Researcher: The target is RsmD, a 16S rRNA guanine methyltransferase from an unclassified betaproteobacterium, and the binder is a 125-residue nanobody.

Target sequence: MVRIIAGRWKRKQLIVLDKKNLRPTPSKIRETLFNWLTLRLDLSSALVLDLFCGSGALGIEAASRGAKQVNFIDSDQKVVDQLNYFIEGLGNPKNIKTYCKEAIEWLKLNQNAKFDLVFLDPPFESSLITETLPILYNQVNYNGYIYVEYDKEMNSLFDSIGFEVVRVGKSGAVRYCLITKK

Starting nanobody: QVQLQESGGGLVQAGGSLRLSCAASGRPILLLVVGWFRQAPGKEREFVAAILPVLGTTKYVDSVKGRFTISRDNSKNTVYLEMNSLKPEDTAVYYCGARNLTFDLIERPSEADYWGQGTQVTVSS

Predicted starting complex, target first:
Amino acid sequence: MVRIIAGRWKRKQLIVLDKKNLRPTPSKIRETLFNWLTLRLDLSSALVLDLFCGSGALGIEAASRGAKQVNFIDSDQKVVDQLNYFIEGLGNPKNIKTYCKEAIEWLKLNQNAKFDLVFLDPPFESSLITETLPILYNQVNYNGYIYVEYDKEMNSLFDSIGFEVVRVGKSGAVRYCLITKK
Amino acid sequence: QVQLQESGGGLVQAGGSLRLSCAASGRPILLLVVGWFRQAPGKEREFVAAILPVLGTTKYVDSVKGRFTISRDNSKNTVYLEMNSLKPEDTAVYYCGARNLTFDLIERPSEADYWGQGTQVTVSS
């Protein structure tokens, strides 16, 4: 169970499927992230992408706090169905869209879309950060941000693509950061 | 401004090997689609091999499959063409061509926006 921290859906509960690879971002990390964003991004004008959305904790938090639009992507139909069920309970807000699709395929089909905030939290054992981050360089606006969760040092990758680290945090084995275009 | 510099060409006997380098500046190769092309005397520039940085996808012209390998080193901002079992018909000026990252390989010279100056490969029999 994951609670929305702030905004119009404060205290609403997201149901987390009991699946091996589903690991929702803890509320303390989500709170830290949105504190980082308060000084950097006007959510009310922000186009947001939750690219490996899982339970949707990050994207729903952004939407609850007033994001202009949030797109949720996950390749697992059961995950998307559960998220859609939750969104229906919110009254099907028009600024939320969900897609059951592989992340890279979705980005290809939507290659002209630009975003102000991207949540990038794929499974830790995958190469999906390395595969998606160069694509996202072209699809995140200047003055936009990418939030990345990862489990190994990636600063050289970020730098080599053209991103700089703005904030970094760590909780146990999980690393997380906010990056932007240089 | 993206600039490309080929190196590694030379004279080699048939059956030999060469490794060509395409060093990029002005933009990370992670943000480029890169291909190798070649031009023999009196012929049009033709596709040899290409690589997508995001999916690891490669493609080769049939005449070089199994003999040539395209690869990249992001830390050196360089794309390589390893050429083995060279034949006299591989003799040409080799060019790297690039464009800004898309989801498609570059397979024709018209699809590249940036070019290097070329490096001569001569394979003697």

Which part of the target are we looking at?

Modeller: A mostly helical surface, where nonpolar residues such as Ile104, Leu107, Pro134, Ile135 and Ile161 lie among polar ones such as Lys108, Glu131 and Asn138. Every structure and outcome here is computed, and none is measured in a laboratory. Numbering runs sequentially along each chain, without an antibody scheme.

Researcher: With the starting design as the reference, what do R27Y in CDR1 and F103H in CDR3 do?

Modeller: Predicted affinity falls, so neither is kept. Neither the starting nanobody nor this variant can be placed reliably on the target, which leaves no contacts to explain the difference.

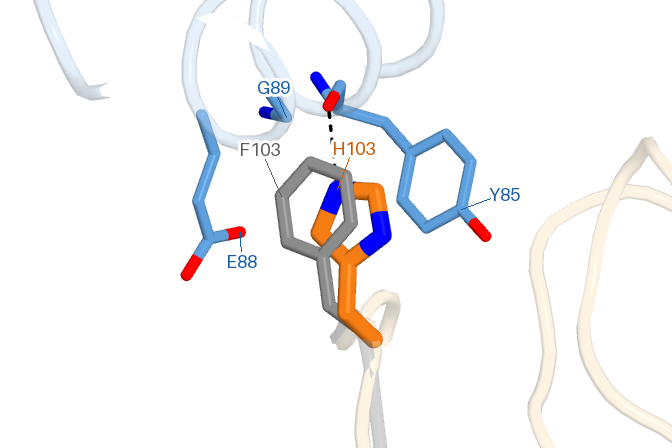
F103H near target Tyr85, Glu88 and Gly89, with the old binder laid onto the new pose, the old side chain gray, the new one orange and target residues blue. Dashes in these pictures mark polar contacts in a single prediction; the discussion ignores those that don't recur across predictions.

Researcher: What about I106L in CDR3?

Modeller: Predicted affinity is about the same, and the reference stays. The replacement only moves a branch within a nonpolar side chain, and the binder's placement remains uncertain.

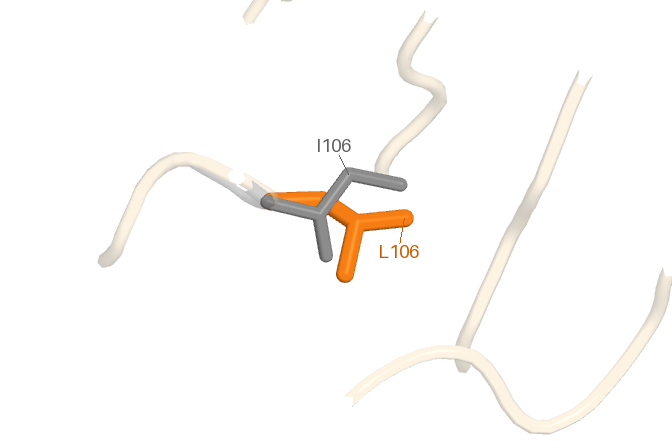
I106L, with no target residue near enough to be drawn.

Researcher: And D104E, in the same loop?

Modeller: It leaves predicted affinity essentially unchanged, so the binder keeps Asp104. Glutamate carries the same charge on a longer side chain and finds no consistent partner on the target.

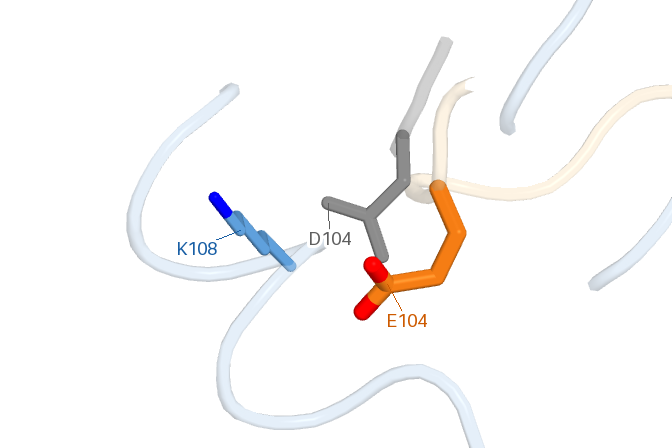
D104E beside target Lys108.

Researcher: What happens with V54A in CDR2 and D113K in CDR3?

Modeller: Predicted affinity rises sharply, and this variant becomes the reference. The nanobody now has a defined pose, with its Ala54 against target Pro134, while its Lys113 makes no lasting target contact. A small methyl group may let CDR2 settle where branched valine cannot, but this pair alone does not separate the two replacements.

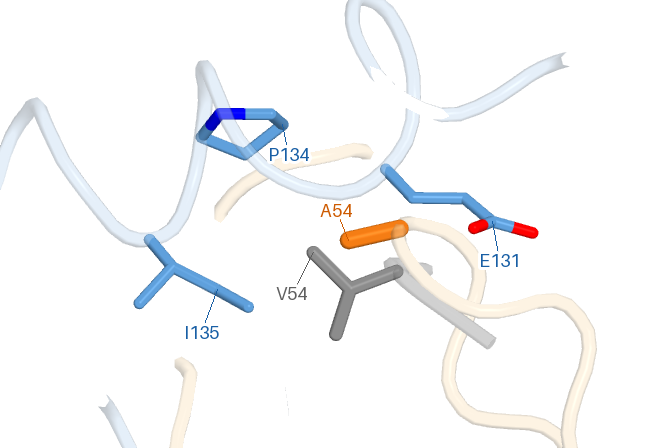
V54A with target Glu131, Pro134 and Ile135.

Researcher: How do L30Y and L31W, both in CDR1, fare?

Modeller: Predicted affinity is far lower, and both leucines stay. In the reference, binder Leu30 rests on target Pro134 and Ile161, and binder Leu31 on Pro134 and Tyr137. With the aromatic pair, the pose becomes uncertain. The rings may be too bulky for the space around Pro134, though either one could be responsible.

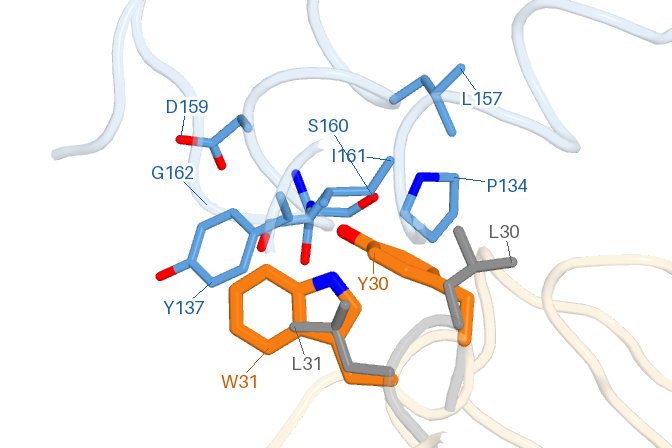
L30Y and L31W laid onto the reference pose, near target Pro134, Tyr137, Ser160 and Ile161.

Researcher: Take A54T in CDR2 together with F103D in CDR3.

Modeller: Predicted affinity decreases greatly, so the reference holds. There, binder Ala54 meets target Pro134, and binder Phe103 nestles among target Leu107, Lys108, Gln111 and Ile135. The variant has no dependable placement. Threonine brings back a branched side chain, and aspartate puts a charge where a nonpolar ring sat; either could disrupt the fit.

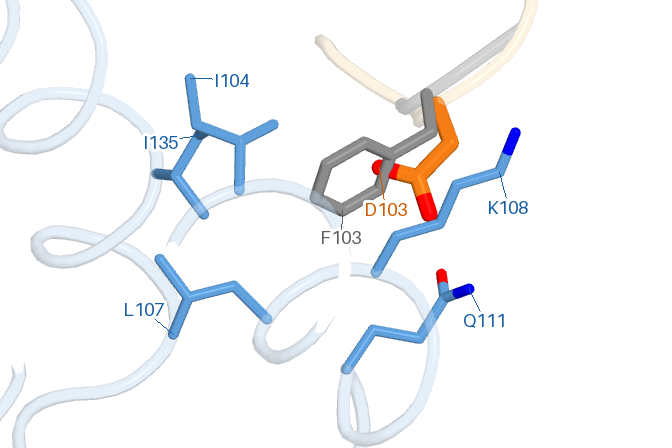
F103D laid onto the reference pose, among target Ile104, Leu107, Lys108, Gln111 and Ile135.

Researcher: What does L30V in CDR1 do alongside F103T?

Modeller: There is a large fall in predicted affinity, and the pair is dropped. Without a clear pose, neither new residue can be assigned the contacts that binder Leu30 and Phe103 make. Both side chains shrink, so lost nonpolar packing is a plausible cause.

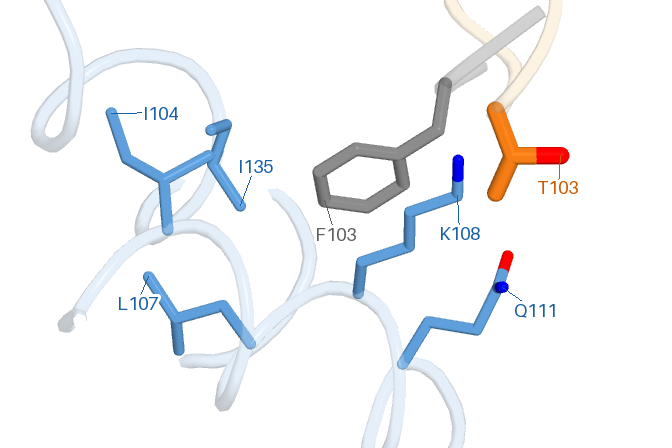
F103T overlaid on the reference pose, with target Leu107, Lys108, Gln111 and Ile135.

Researcher: And F103I on its own?

Modeller: Predicted affinity is much lower, so the binder retains Phe103. This single replacement is enough to unsettle the pose. Isoleucine is also hydrophobic, which suggests that the patch around target Leu107 and Ile135 needs the reach or flat shape of the ring as well as its nonpolar character.

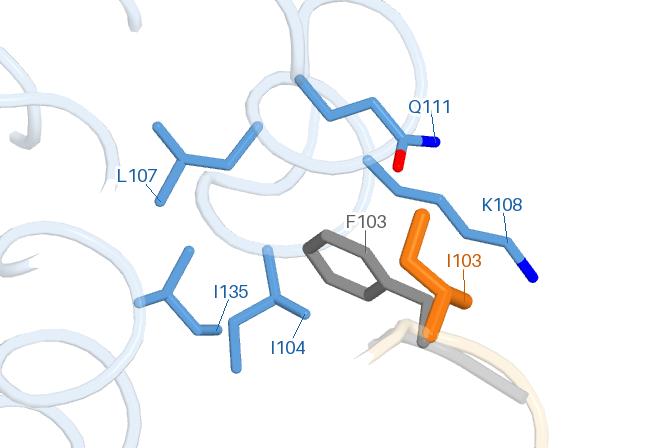
F103I placed on the reference pose, beside target Leu107, Lys108, Gln111 and Ile135.

Researcher: What comes of L31I in CDR1 with L101E in CDR3?

Modeller: Predicted affinity falls steeply, and neither is carried forward. Both binder leucines touch target Pro134 in the reference, whereas the variant finds no convincing position. A glutamate against proline's nonpolar ring would probably be costly, but the altered branching at binder position 31 may also contribute.

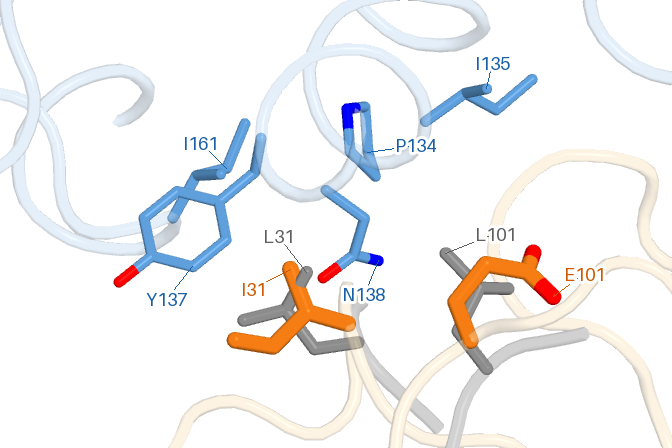
L31I and L101E with target Pro134, Ile135, Tyr137, Asn138 and Ile161.

Researcher: How about P28I in CDR1?

Modeller: Predicted affinity increases, making this the new reference. Binder Pro28 touches target Ser160, while Ile28 reaches Ile161 as well. Its neighbours shift too: binder Leu30 trades target Ile161 for Thr130, and binder Leu31 trades Tyr137 for Ile161. The gain may come from added nonpolar packing, from freeing the backbone of proline's constraint, or from both.

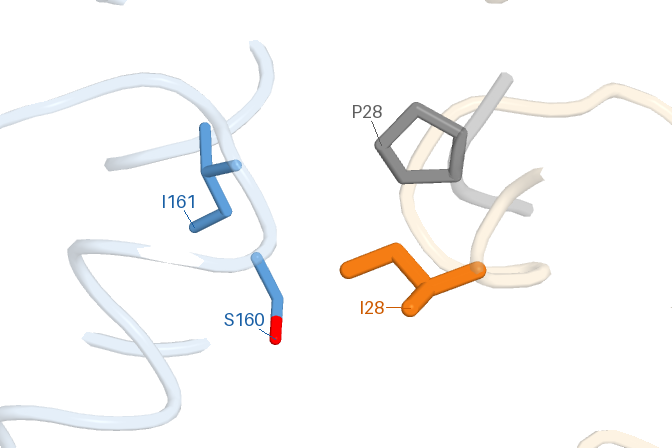
P28I next to target Ser160 and Ile161.

Researcher: What is the effect of L55R in CDR2?

Modeller: Predicted affinity is lower, and the binder keeps Leu55. That leucine lies against target Ile104, Glu131 and Ile135. Arginine still touches Ile104 and forms a salt bridge with target Glu102 and a backbone hydrogen bond to Glu131, but loses Ile135. The new polar bonds may not repay the cost of drawing a charged group partly out of water.

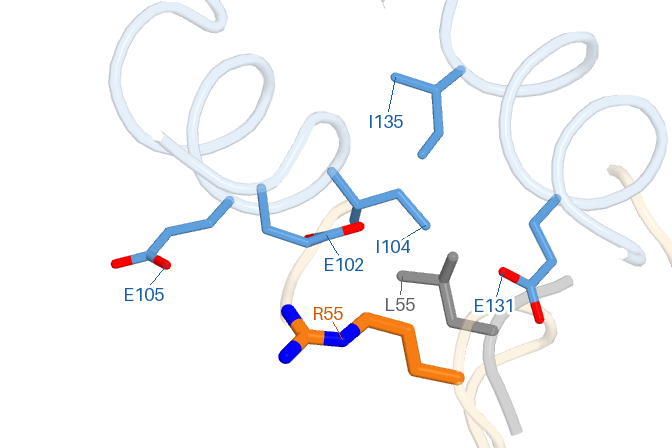
L55R with target Glu102, Ile104, Glu131 and Ile135.

Researcher: And L31T in CDR1?

Modeller: Predicted affinity rises, and the reference now includes it. Binder Leu31 contacts target Pro134 and Ile161, whereas the smaller Thr31 keeps only Ile161. Elsewhere, binder Leu101 gains a backbone hydrogen bond to target Asn138. Less bulk in CDR1 may let CDR3 sit more favorably, so the benefit could be indirect.

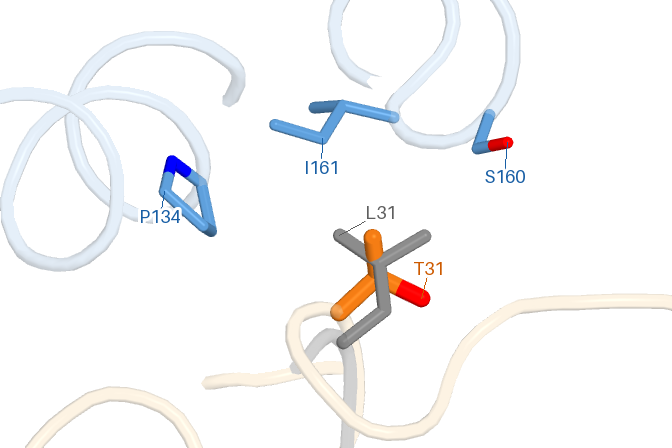
L31T near target Pro134, Ser160 and Ile161.

Researcher: What does A54V, the return to the starting CDR2 residue, do?

Modeller: Predicted affinity decreases sharply, so alanine stays. Binder Ala54 sits against target Pro134, and with valine the whole pose is in doubt again. Because binder Lys113 is still present, this variant isolates the importance of position 54. The space there seems too tight for a branched side chain, which also fits the variant carrying threonine.

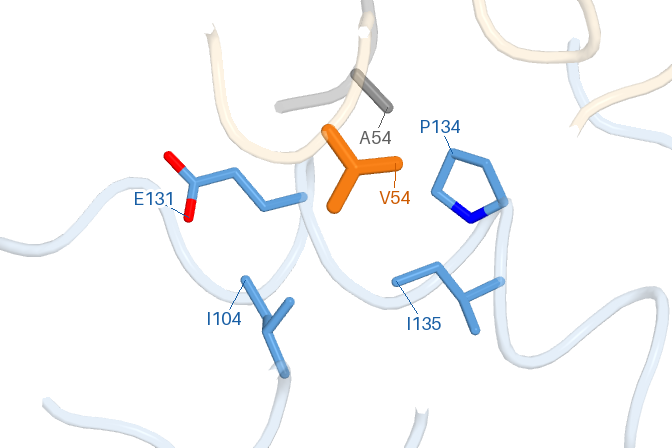
A54V among target Ile104, Glu131, Pro134 and Ile135.

Researcher: How do P53A and L55I in CDR2 compare with the reference?

Modeller: Predicted affinity is higher, and both are carried forward. Binder position 53 has no persistent target contact as either proline or alanine. Binder Ile55 keeps leucine's contacts with target Ile104 and Glu131 but gives up Ile135, so the contacts do not explain the gain. A change in loop shape is possible, and neither replacement can take sole credit.

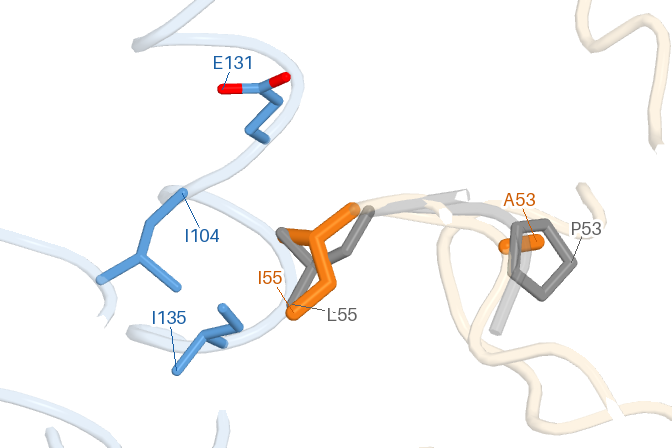
P53A and L55I with target Ile104, Glu131 and Ile135.

Researcher: And L30V in CDR1 with I55L in CDR2?

Modeller: Predicted affinity decreases, leaving the reference as it is. Binder Val30 touches target Pro134 where Leu30 touches Thr130, and binder Leu55 regains target Ile135. An extra contact is thus no guarantee of improvement, although the cost here could lie at either position.

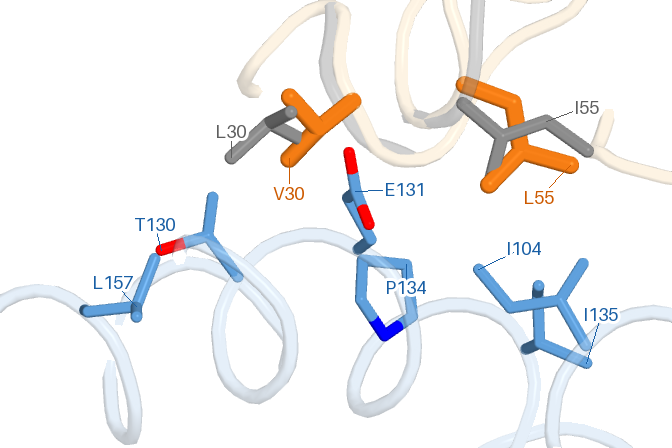
L30V and I55L with target Ile104, Thr130, Glu131, Pro134 and Ile135.

Researcher: Which design comes out best overall?

Modeller: The one carrying P28I, L31T, P53A, V54A, L55I and D113K. Its predicted affinity is far higher than the starting nanobody's, and its interface is modelled with confidence.

Final sequence: QVQLQESGGGLVQAGGSLRLSCAASGRIILTLVVGWFRQAPGKEREFVAAILAAIGTTKYVDSVKGRFTISRDNSKNTVYLEMNSLKPEDTAVYYCGARNLTFDLIERPSEAKYWGQGTQVTVSS

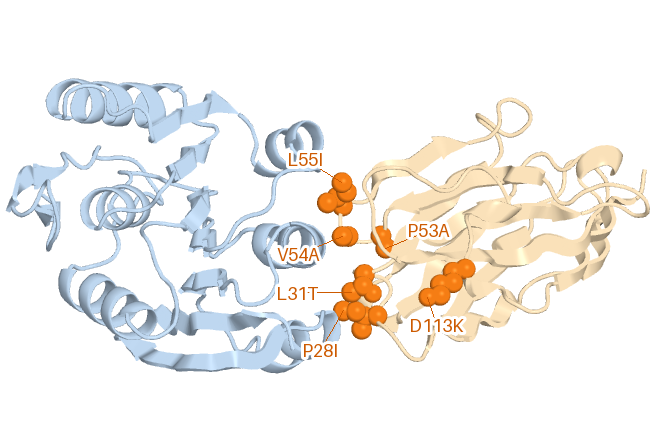
The whole final complex, with the target pale blue, the binder pale orange and side chains that differ from the start as orange spheres.

Researcher: So what does this target want from a binder?

Modeller: The predictions favor mostly nonpolar side chains of closely matched size across all three loops. The clearest preferences are a small residue at binder position 54, alanine against target Pro134, and an aromatic ring at binder position 103, phenylalanine against target Leu107, Lys108, Gln111 and Ile135.

In CDR1 they favor Ile28 on target Ser160 and Ile161, and a compact Thr31 on Ile161. The rest of the interface comes from binder Leu30 on target Thr130, binder Ile55 on Ile104 and Glu131, and binder Leu101 on Pro134 and Ile135, with its backbone hydrogen bond to Asn138. Aliphatic residues appear to suit these positions, though the evidence comes mostly from paired replacements.

On the binder, the predictions argue against valine at 54, isoleucine at 103 and arginine at 55, despite its salt bridge. With less certainty about individual causes, they also disfavor large aromatics at 30 and 31, valine at 30, glutamate at 101 and small polar or charged residues at 103.